The starting design was a 120-residue nanobody directed at a glyoxalase-like domain-containing protein from Streptomyces. It did not settle into any reliable position on that target, so none of its contacts could be assigned.

Target sequence: MSATSPAAPAPAAVQPVIVTPDLDRLQAFYSGLVGAEEFTRVPEEGPAFFVGLRIGGSELGIVVDQNLKCSPG

Starting nanobody: QVQLQESGGGLVQAGGSLRLSCAASGSIGSILFMGWYRQAPGKEREQVAGITRQGYTRYADSVKGRFTISRDNDTVYLQMNSLKPEDTAVYYCAALIRDPDDPREYENYWGQGTQVTVSS

Folding the sequences together gives this model.
């Protein structure tokens, strides 16, 4: 018996993730700059932990971490 | 069909520990997110902990420092230490999984829940 079920071709499996304390600013930036479109968010209601954006054939994840602090420089 | 199977719930004395497990099975594509939610009687369901595919974690304030979420491939775990009576609830596993028939779609799947009861 041979099993011949390699997975159907998946898109290239790179899903970069950006961590931010400010989801709205980062999402607006990618939406405006490259036309990123939200395809999912978790949880669906209330403050988000994770947002998935689609840019053409690629996906970008945003993780919301309110404890992350930007260095003022 | 995708199924999430929880295990590890039960009765424990305050101050004790439990470890919950949830395994995803079936026709699964990539799992983008897994998490634990809980619902106590008369309350709304709340997120307890979540973990992304890349390993980033988030916890409710009420469980930080006591609960730890971890993931091994298609299985997610919740280690619950220093349990309190207010942690009593049905705990649900949830997963955001790519639709194998439409790679542009992700769907949320939920387990049936496992009871955790913490007695004084």
């Amino acid at each position: 018996m041979s099993a011949t079920s390699p997975a159907a071709p998946a898109p290239a499996a790179v899903q970069p993730v950006i961590v931010t304390p400010d989801l709205d600013r980062l999402q607006a930036f990618y939406s405006g700059l490259v036309g990123a479109e939200e395809f999912t968010r978790v949880p669906e209601e209330g403050p988000a932990f994770f947002v998935g954006l689609r840019i053409g054939g690629s996906e970008l994840g945003i993780v919301v971490d309110q404890n992350l602090k930007c260095s003022p420089g | 069909q995708v199924q999430l199977q929880e295990s590890g719930g039960g009765l424990v004395q305050a101050g004790g520990s439990l470890r919950l497990s949830c395994a995803a099975s079936g026709s699964i594509g990539s799992i983008l997110f897994m998490g634990w939610y809980r619902q106590a009687p008369g309350k709304e369901r709340e997120q307890v902990a979540g973990i992304t595919r890349q390993g980033y974690t988030r916890y409710a304030d009420s469980v930080k420092g006591r609960f730890t979420i971890s993931r091994d491939n298609d299985t997610v775990y919740l280690q619950m230490n220093s349990l309190k009576p207010e942690d009593t609830a049905v705990y649900y596993c949830a997963a955001l999984i790519r639709d194998p028939d439409d790679p542009r779609e992700y769907e949320n799947y939920w387990g049936q829940g496992t009871q955790v009861t913490v007695s004084s």

All structures and binding outcomes here were computed, and none was measured. Residues are numbered sequentially along each chain, without an antibody numbering scheme. Every replacement was in the nanobody, and each trial was compared with the best design so far, called the reference.

## Trial 1: Gln54Trp + Arg104Tyr

Gln54 in CDR2 and Arg104 in CDR3, neither with known partners, both became aromatic. The ranking stayed about level. The extra ring surface did not give the nanobody a defined pose, and the start remained the reference.

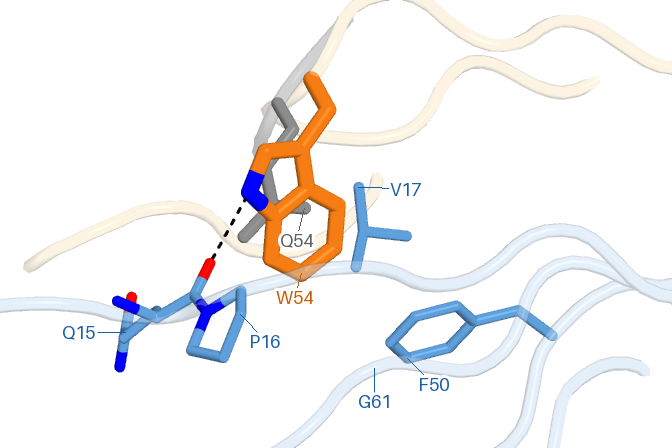
Gln54Trp near target Gln15, Val17 and Phe50, with the old side chain gray, the new one orange and target residues blue. Dashes in these pictures mark polar contacts in a single prediction; a bond that most other predictions lack is treated as absent in the text.

## Trial 2: Thr57Met

Thr57, a small polar CDR2 residue with no assignable contacts, gave way to a longer, flexible methionine. The calculation had no real preference. Placement remained uncertain, and the threonine stayed.

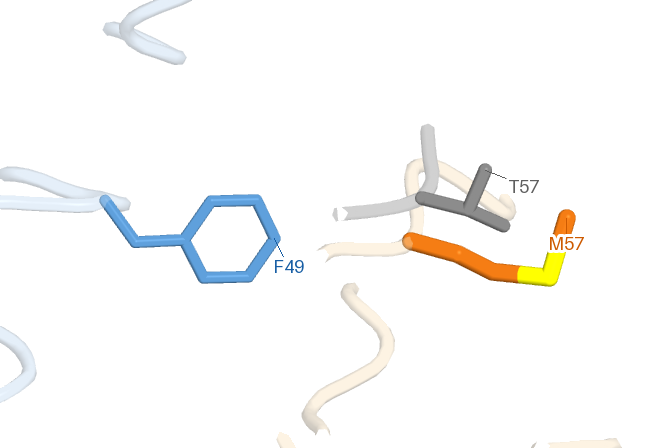
Thr57Met beside target Phe49.

## Trial 3: Phe33Tyr

This replacement added a hydroxyl to Phe33 in CDR1, whose partners were undefined. The design ranked about the same and was set aside. It kept a bulky ring here and still lacked a dependable pose.

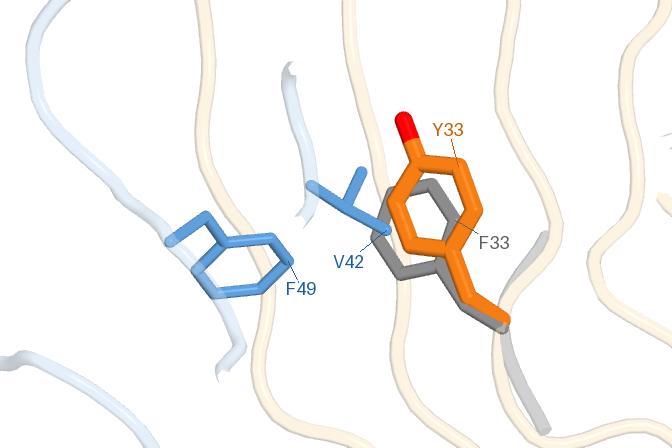
Phe33Tyr with target Val42 and Phe49.

## Trial 4: Leu32Phe + Arg104Lys

Leu32 in CDR1 grew into an aromatic residue, while position 104 kept its charge as lysine. Neither original had established contacts. The pair was disfavored by the calculation and dropped. With no trustworthy pose, the cause could not be traced.

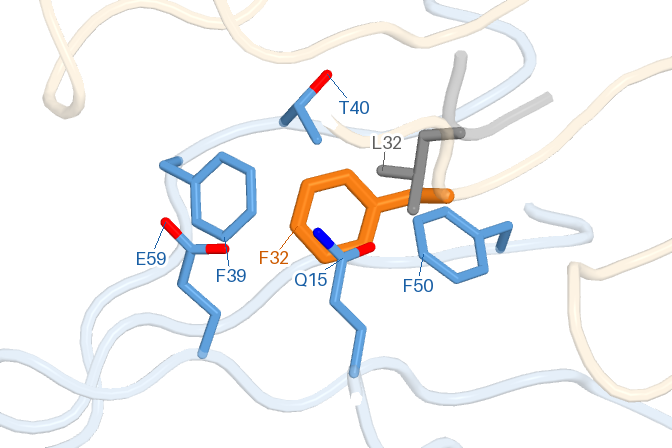
Leu32Phe among target Gln15, Phe39 and Phe50.

## Trial 5: Tyr56Phe + Tyr106Asn

Two tyrosines of unknown role changed: Tyr56 in CDR2 lost its hydroxyl, and Tyr106 in CDR3 lost its ring. The modelled interaction got weaker, so both tyrosines were retained. Either loss might have mattered, as the complex remained unresolved.

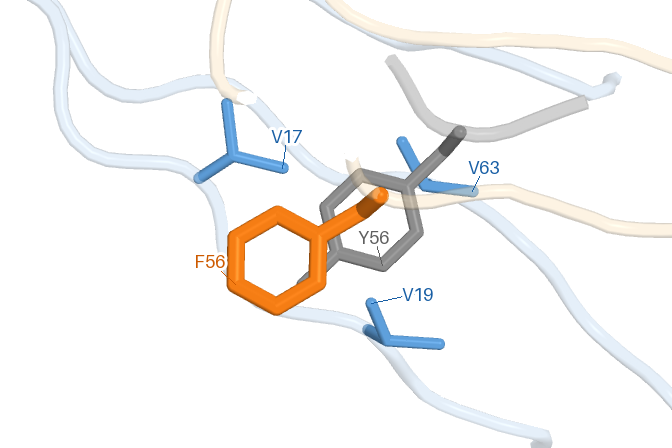
Tyr56Phe near target Val17, Val19 and Val63.

## Trial 6: Ile51Thr + Arg104Ile

Ile51 in CDR2 became polar and Arg104 became hydrophobic, again with no known contacts to lose. This variant ranked lower and was discarded. Its placement was too uncertain to offer an explanation.

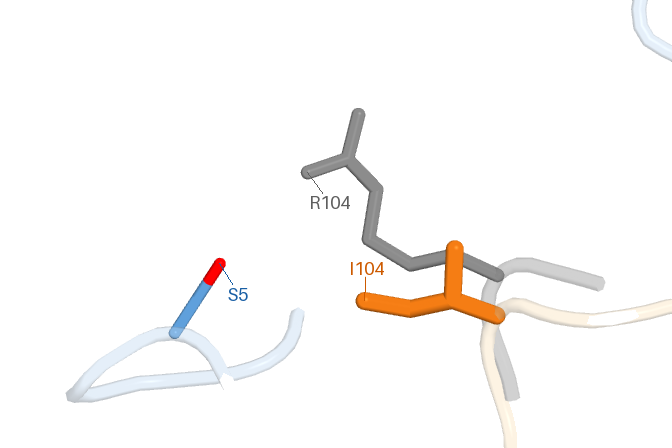
Arg104Ile near target Ser5, with the old binder laid onto the new pose.

## Trial 7: Thr57Ile + Glu105Asp

Isoleucine replaced Thr57, and the acidic Glu105 in CDR3 was shortened by one carbon. Neither had an identified partner. The predicted interaction was essentially unchanged, no clear pose emerged, and the reference stood.

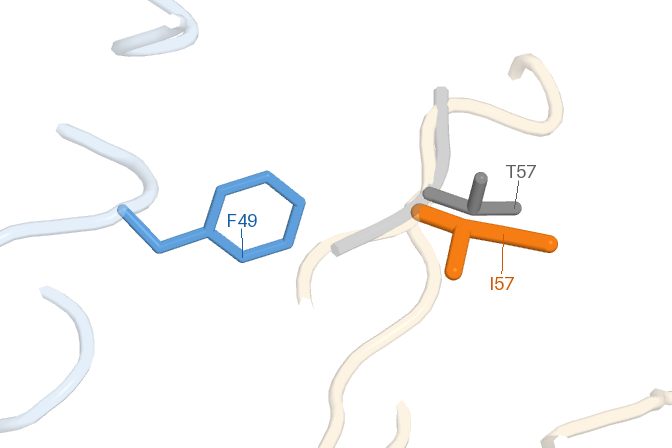
Thr57Ile beside target Phe49.

## Trial 8: Leu32Phe + Thr57Asp

Phenylalanine at 32 was now paired with a negative charge at 57, two positions still without defined contacts. The calculation disfavored the combination, which had no settled pose and was not kept. Both designs carrying Leu32Phe had ranked lower, hinting that the ring was unwelcome, though it was never tested alone.

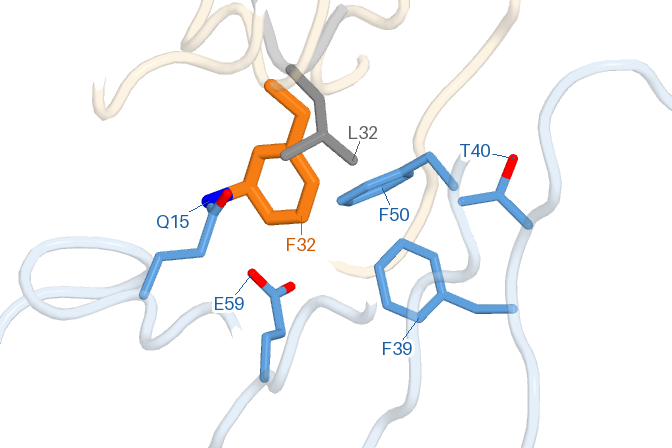
Leu32Phe with target Gln15, Phe39 and Phe50.

## Trial 9: Tyr106Leu

Tyr106, its partners still unknown, was exchanged for an aliphatic leucine. The ranking hardly moved, and the start was still the reference. Since neither design docked reliably, this said little about the ring's value at an interface.

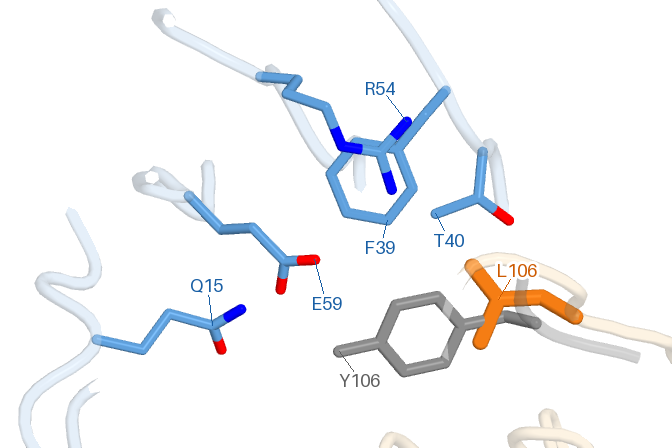
Tyr106Leu near target Phe39, Arg54 and Glu59.

## Trial 10: Phe33Ile + Asp102Asn

Phe33 became a smaller, branched hydrophobic residue, and Asp102 in CDR3 lost its charge. No contacts had been assignable to either. The design ranked higher and became the reference.

An interface could now be described. Ile33 lay against target Val42, Phe49 and Phe50, a hydrophobic patch on the strands, while Asn102 had no consistent partner. Isoleucine plausibly fitted that patch better than an aromatic ring, but the accompanying loss of charge may also have contributed.

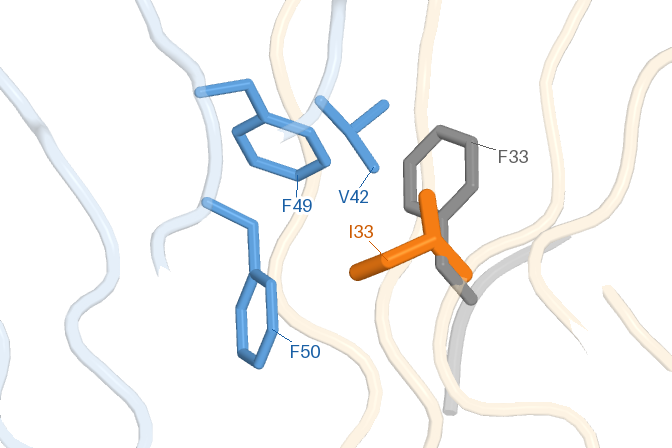
Phe33Ile against target Val42, Phe49 and Phe50.

## Trial 11: Arg98His + Arg104Ile

Both replacements were in CDR3. Arg98 formed a salt bridge with target Glu59. Arg104 lay along target Arg54 despite their like charges, hydrogen-bonded to it through its own backbone, and also bonded to the backbone of target Gly56.

The modelled interaction weakened, and the variant was rejected. Its pose was no longer reliable. Histidine is shorter and mostly neutral, and isoleucine has no polar side-chain group, so lost polar contacts were a possible cause.

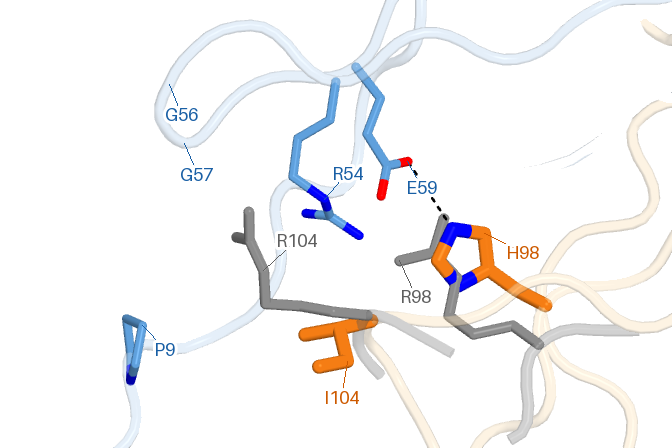
Arg98His + Arg104Ile with target Arg54, Gly56 and Glu59.

## Trial 12: Leu32Gln + Thr52Ile

Leu32, which touched target Phe50, became polar, while Thr52 in CDR2, which touched target Phe49, became hydrophobic. The pair was strongly favored by the calculation and was carried forward.

Gln32 hydrogen-bonded to target Gln15, and Ile52 reached target Val17 and Val63 as well as Phe49. Elsewhere, framework Gln47 met target Phe49, Gln54 bonded to target Gln15, and Tyr56 bonded to target Asp65, although Arg58 lost a hydrogen bond to the backbone of target Pro47. Isoleucine probably filled the hydrophobic surface better, with glutamine suiting its polar rim, but their contributions were not separated.

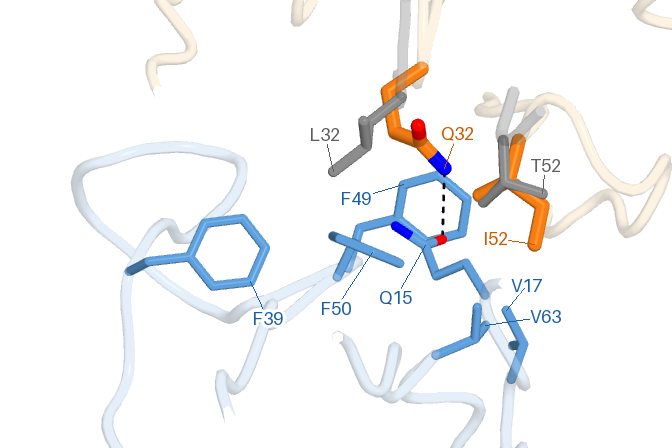
Leu32Gln + Thr52Ile among target Gln15, Val17, Phe49, Phe50 and Val63.

## Trial 13: Gly50Leu + Arg104Gly

Gly50 in CDR2, which only grazed target Phe49, gained a side chain. Arg104, still alongside target Arg54, lost its own. The design ranked far lower, lost its defined pose and was dropped. Leucine may have crowded Phe49, and glycine may have loosened CDR3 where it met Arg54.

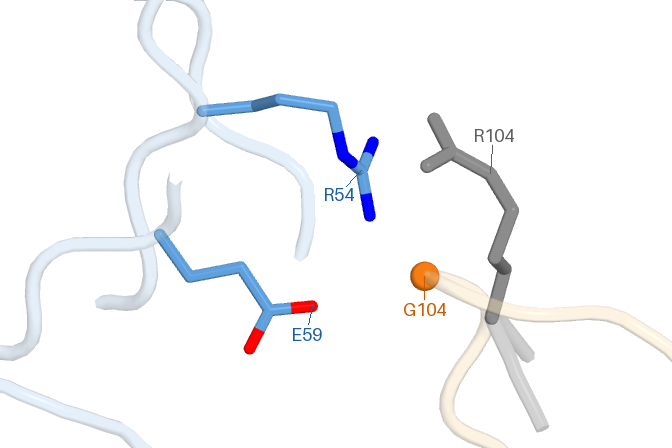
Arg104Gly near target Arg54 and Glu59.

## Trial 14: Tyr106Phe

Tyr106 rested against target Phe39 and Glu59 and hydrogen-bonded to the latter. Removing its hydroxyl made no appreciable difference to the ranking, so the reference kept tyrosine. Phe106 held on to Phe39 but no longer contacted Glu59, suggesting that this hydrogen bond added little.

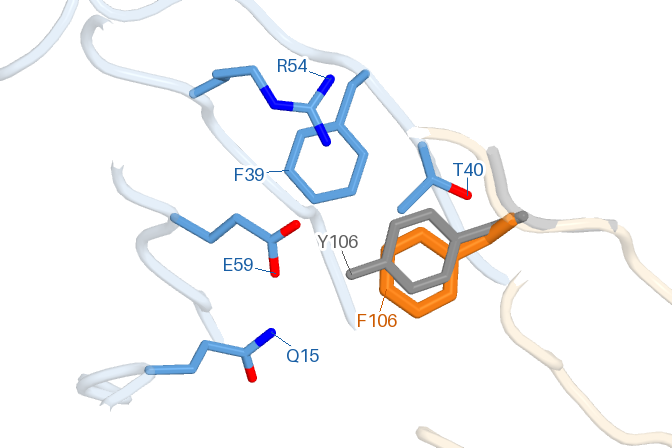
Tyr106Phe with target Phe39 and Glu59.

## Trial 15: Thr57Ile

Thr57 made no lasting contact with the target, and this time isoleucine was introduced alone. The modelled interaction got much stronger, giving a new reference.

Ile57 had no stable target contact either, and the salt bridge from Arg98 to target Glu59 disappeared, so the contacts did not explain the gain. Isoleucine might have steadied the stretch between Tyr56 and Arg58. Its lack of effect in trial 7, alongside Glu105Asp in an undocked design, suggested that the benefit depended on context.

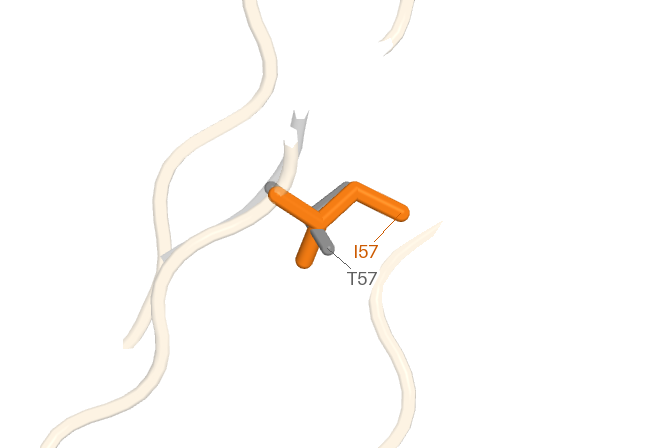
Thr57Ile, with no target residue close enough to be drawn.

## Trial 16: Gln32Leu + Asn108Asp

Gln32, by now only brushing target Gln15, reverted to leucine, and Asn108 in CDR3 became acidic. The asparagine had hydrogen-bonded to the backbone of target Arg41 and to target Glu44, against which it also rested.

The calculation heavily disfavored this pair, and it was discarded. Leu32 made the same marginal contact, whereas Asp108 lost the hydrogen bonds and put a negative charge beside Glu44. Repulsion and the loss of an amide donor were the likelier explanation, though the reversion could have contributed.

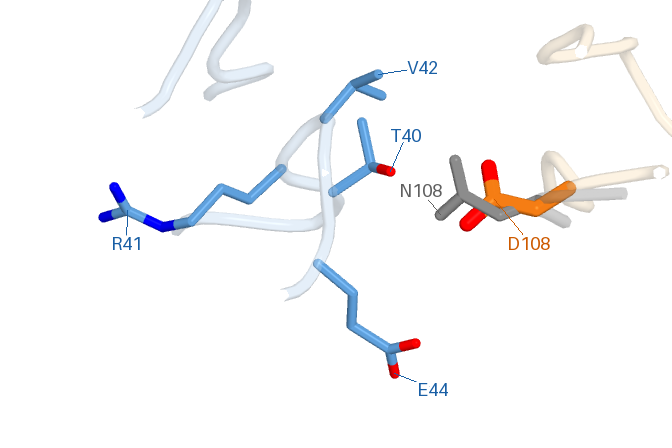
Asn108Asp beside target Arg41 and Glu44.

## Trial 17: Arg53Gly + Arg58Leu

Two CDR2 arginines were removed. Arg53 had no persistent partner, while Arg58 bonded to the backbones of target Ala48 and Val64 and lay against target Phe49 and Asp65.

The predicted interaction became far weaker, leaving the reference in place. The variant could not be positioned reliably. Leucine cannot reproduce arginine's reach or side-chain hydrogen bonds, which made position 58 the main suspect, although glycine at 53 could also have destabilized the loop.

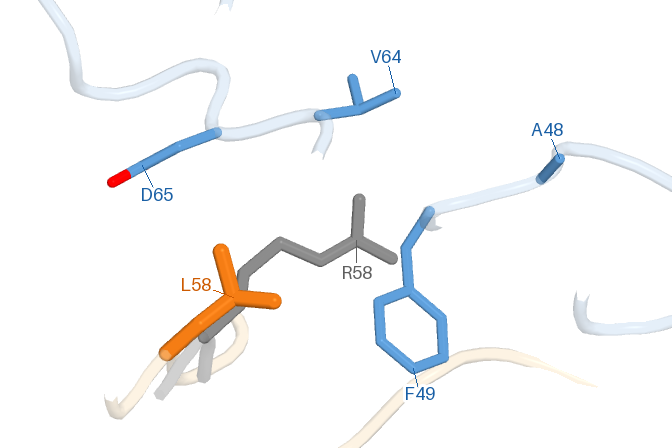
Arg58Leu with target Ala48, Phe49, Val64 and Asp65.

## Trial 18: Gly50Val + Tyr56Arg

Valine replaced Gly50 at the edge of target Phe49. Arginine replaced Tyr56, which covered target Val19, Val63 and Asp65 and hydrogen-bonded to that aspartate.

This design ranked much lower and was not adopted. It had no dependable pose. Arginine could in principle pair with Asp65, but was probably a poor substitute for a ring over two valines. Both designs that enlarged Gly50 had now fallen sharply, consistent with limited room there, although each carried a second replacement.

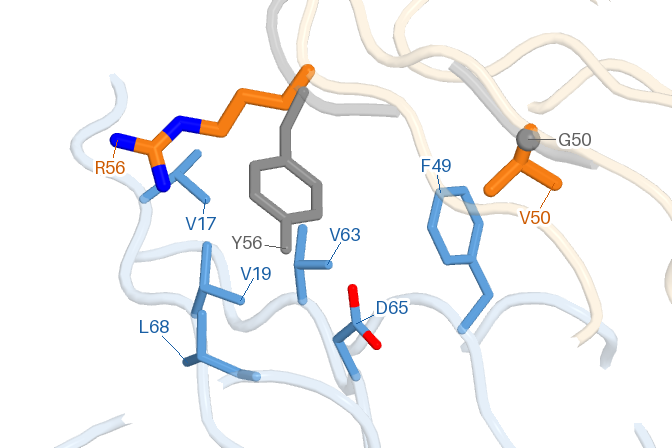
Gly50Val + Tyr56Arg near target Val19, Phe49, Val63 and Asp65, with the variant laid onto the earlier design's pose.

## The final design

The best design came from trial 15 and carried Leu32Gln + Phe33Ile + Thr52Ile + Thr57Ile + Asp102Asn. It ranked far above the start and had a confidently predicted interface.

Final nanobody: QVQLQESGGGLVQAGGSLRLSCAASGSIGSIQIMGWYRQAPGKEREQVAGIIRQGYIRYADSVKGRFTISRDNDTVYLQMNSLKPEDTAVYYCAALIRDPDNPREYENYWGQGTQVTVSS

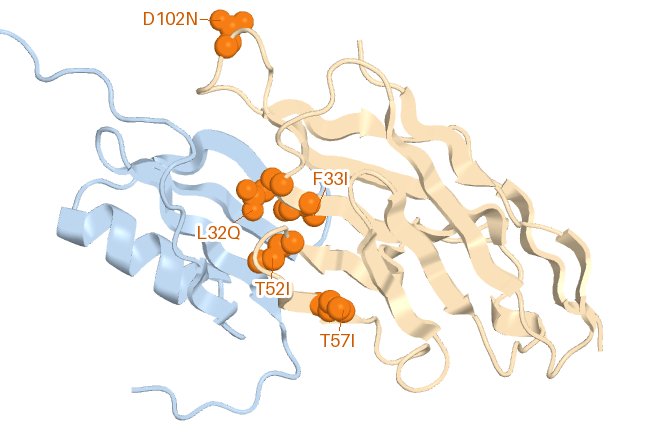
The whole final complex, with the target pale blue, the binder pale orange and side chains that differ from the start as orange spheres.

## What the predictions favor

The predictions favored hydrophobic coverage of the target's strands around Phe49. Branched aliphatic residues suited this surface: binder Ile33 met Val42, Phe49 and Phe50, Ile52 met Val17, Phe49 and Val63, and Leu96 added contact with Val42. Aromatic residues covered the flanks, with Tyr56 over target Val19 and Val63, Tyr106 on target Phe39, and framework Tyr37 and Trp110 on target Pro43. The hydroxyl at 106 appeared dispensable.

Around that core, the models favored hydrogen-bonding side chains: Gln54 for target Gln15, Tyr56 for target Asp65, Arg58 for the target backbone at Ala48 and Val64, framework Asp61 for target Asn67, and neutral Asn108 for target Glu44 and the Arg41 backbone. Arg104 was compatible with target Arg54 despite their shared charge. Ile57 was favored without directly engaging the target, and it was the only retained replacement whose benefit was isolated.

The changes to avoid were inferred from paired replacements and so were less certain: bulk at binder position 50, phenylalanine at 32, a negative charge at 108 beside target Glu44, and loss of the ring at 56 or the arginines at 58 and 104.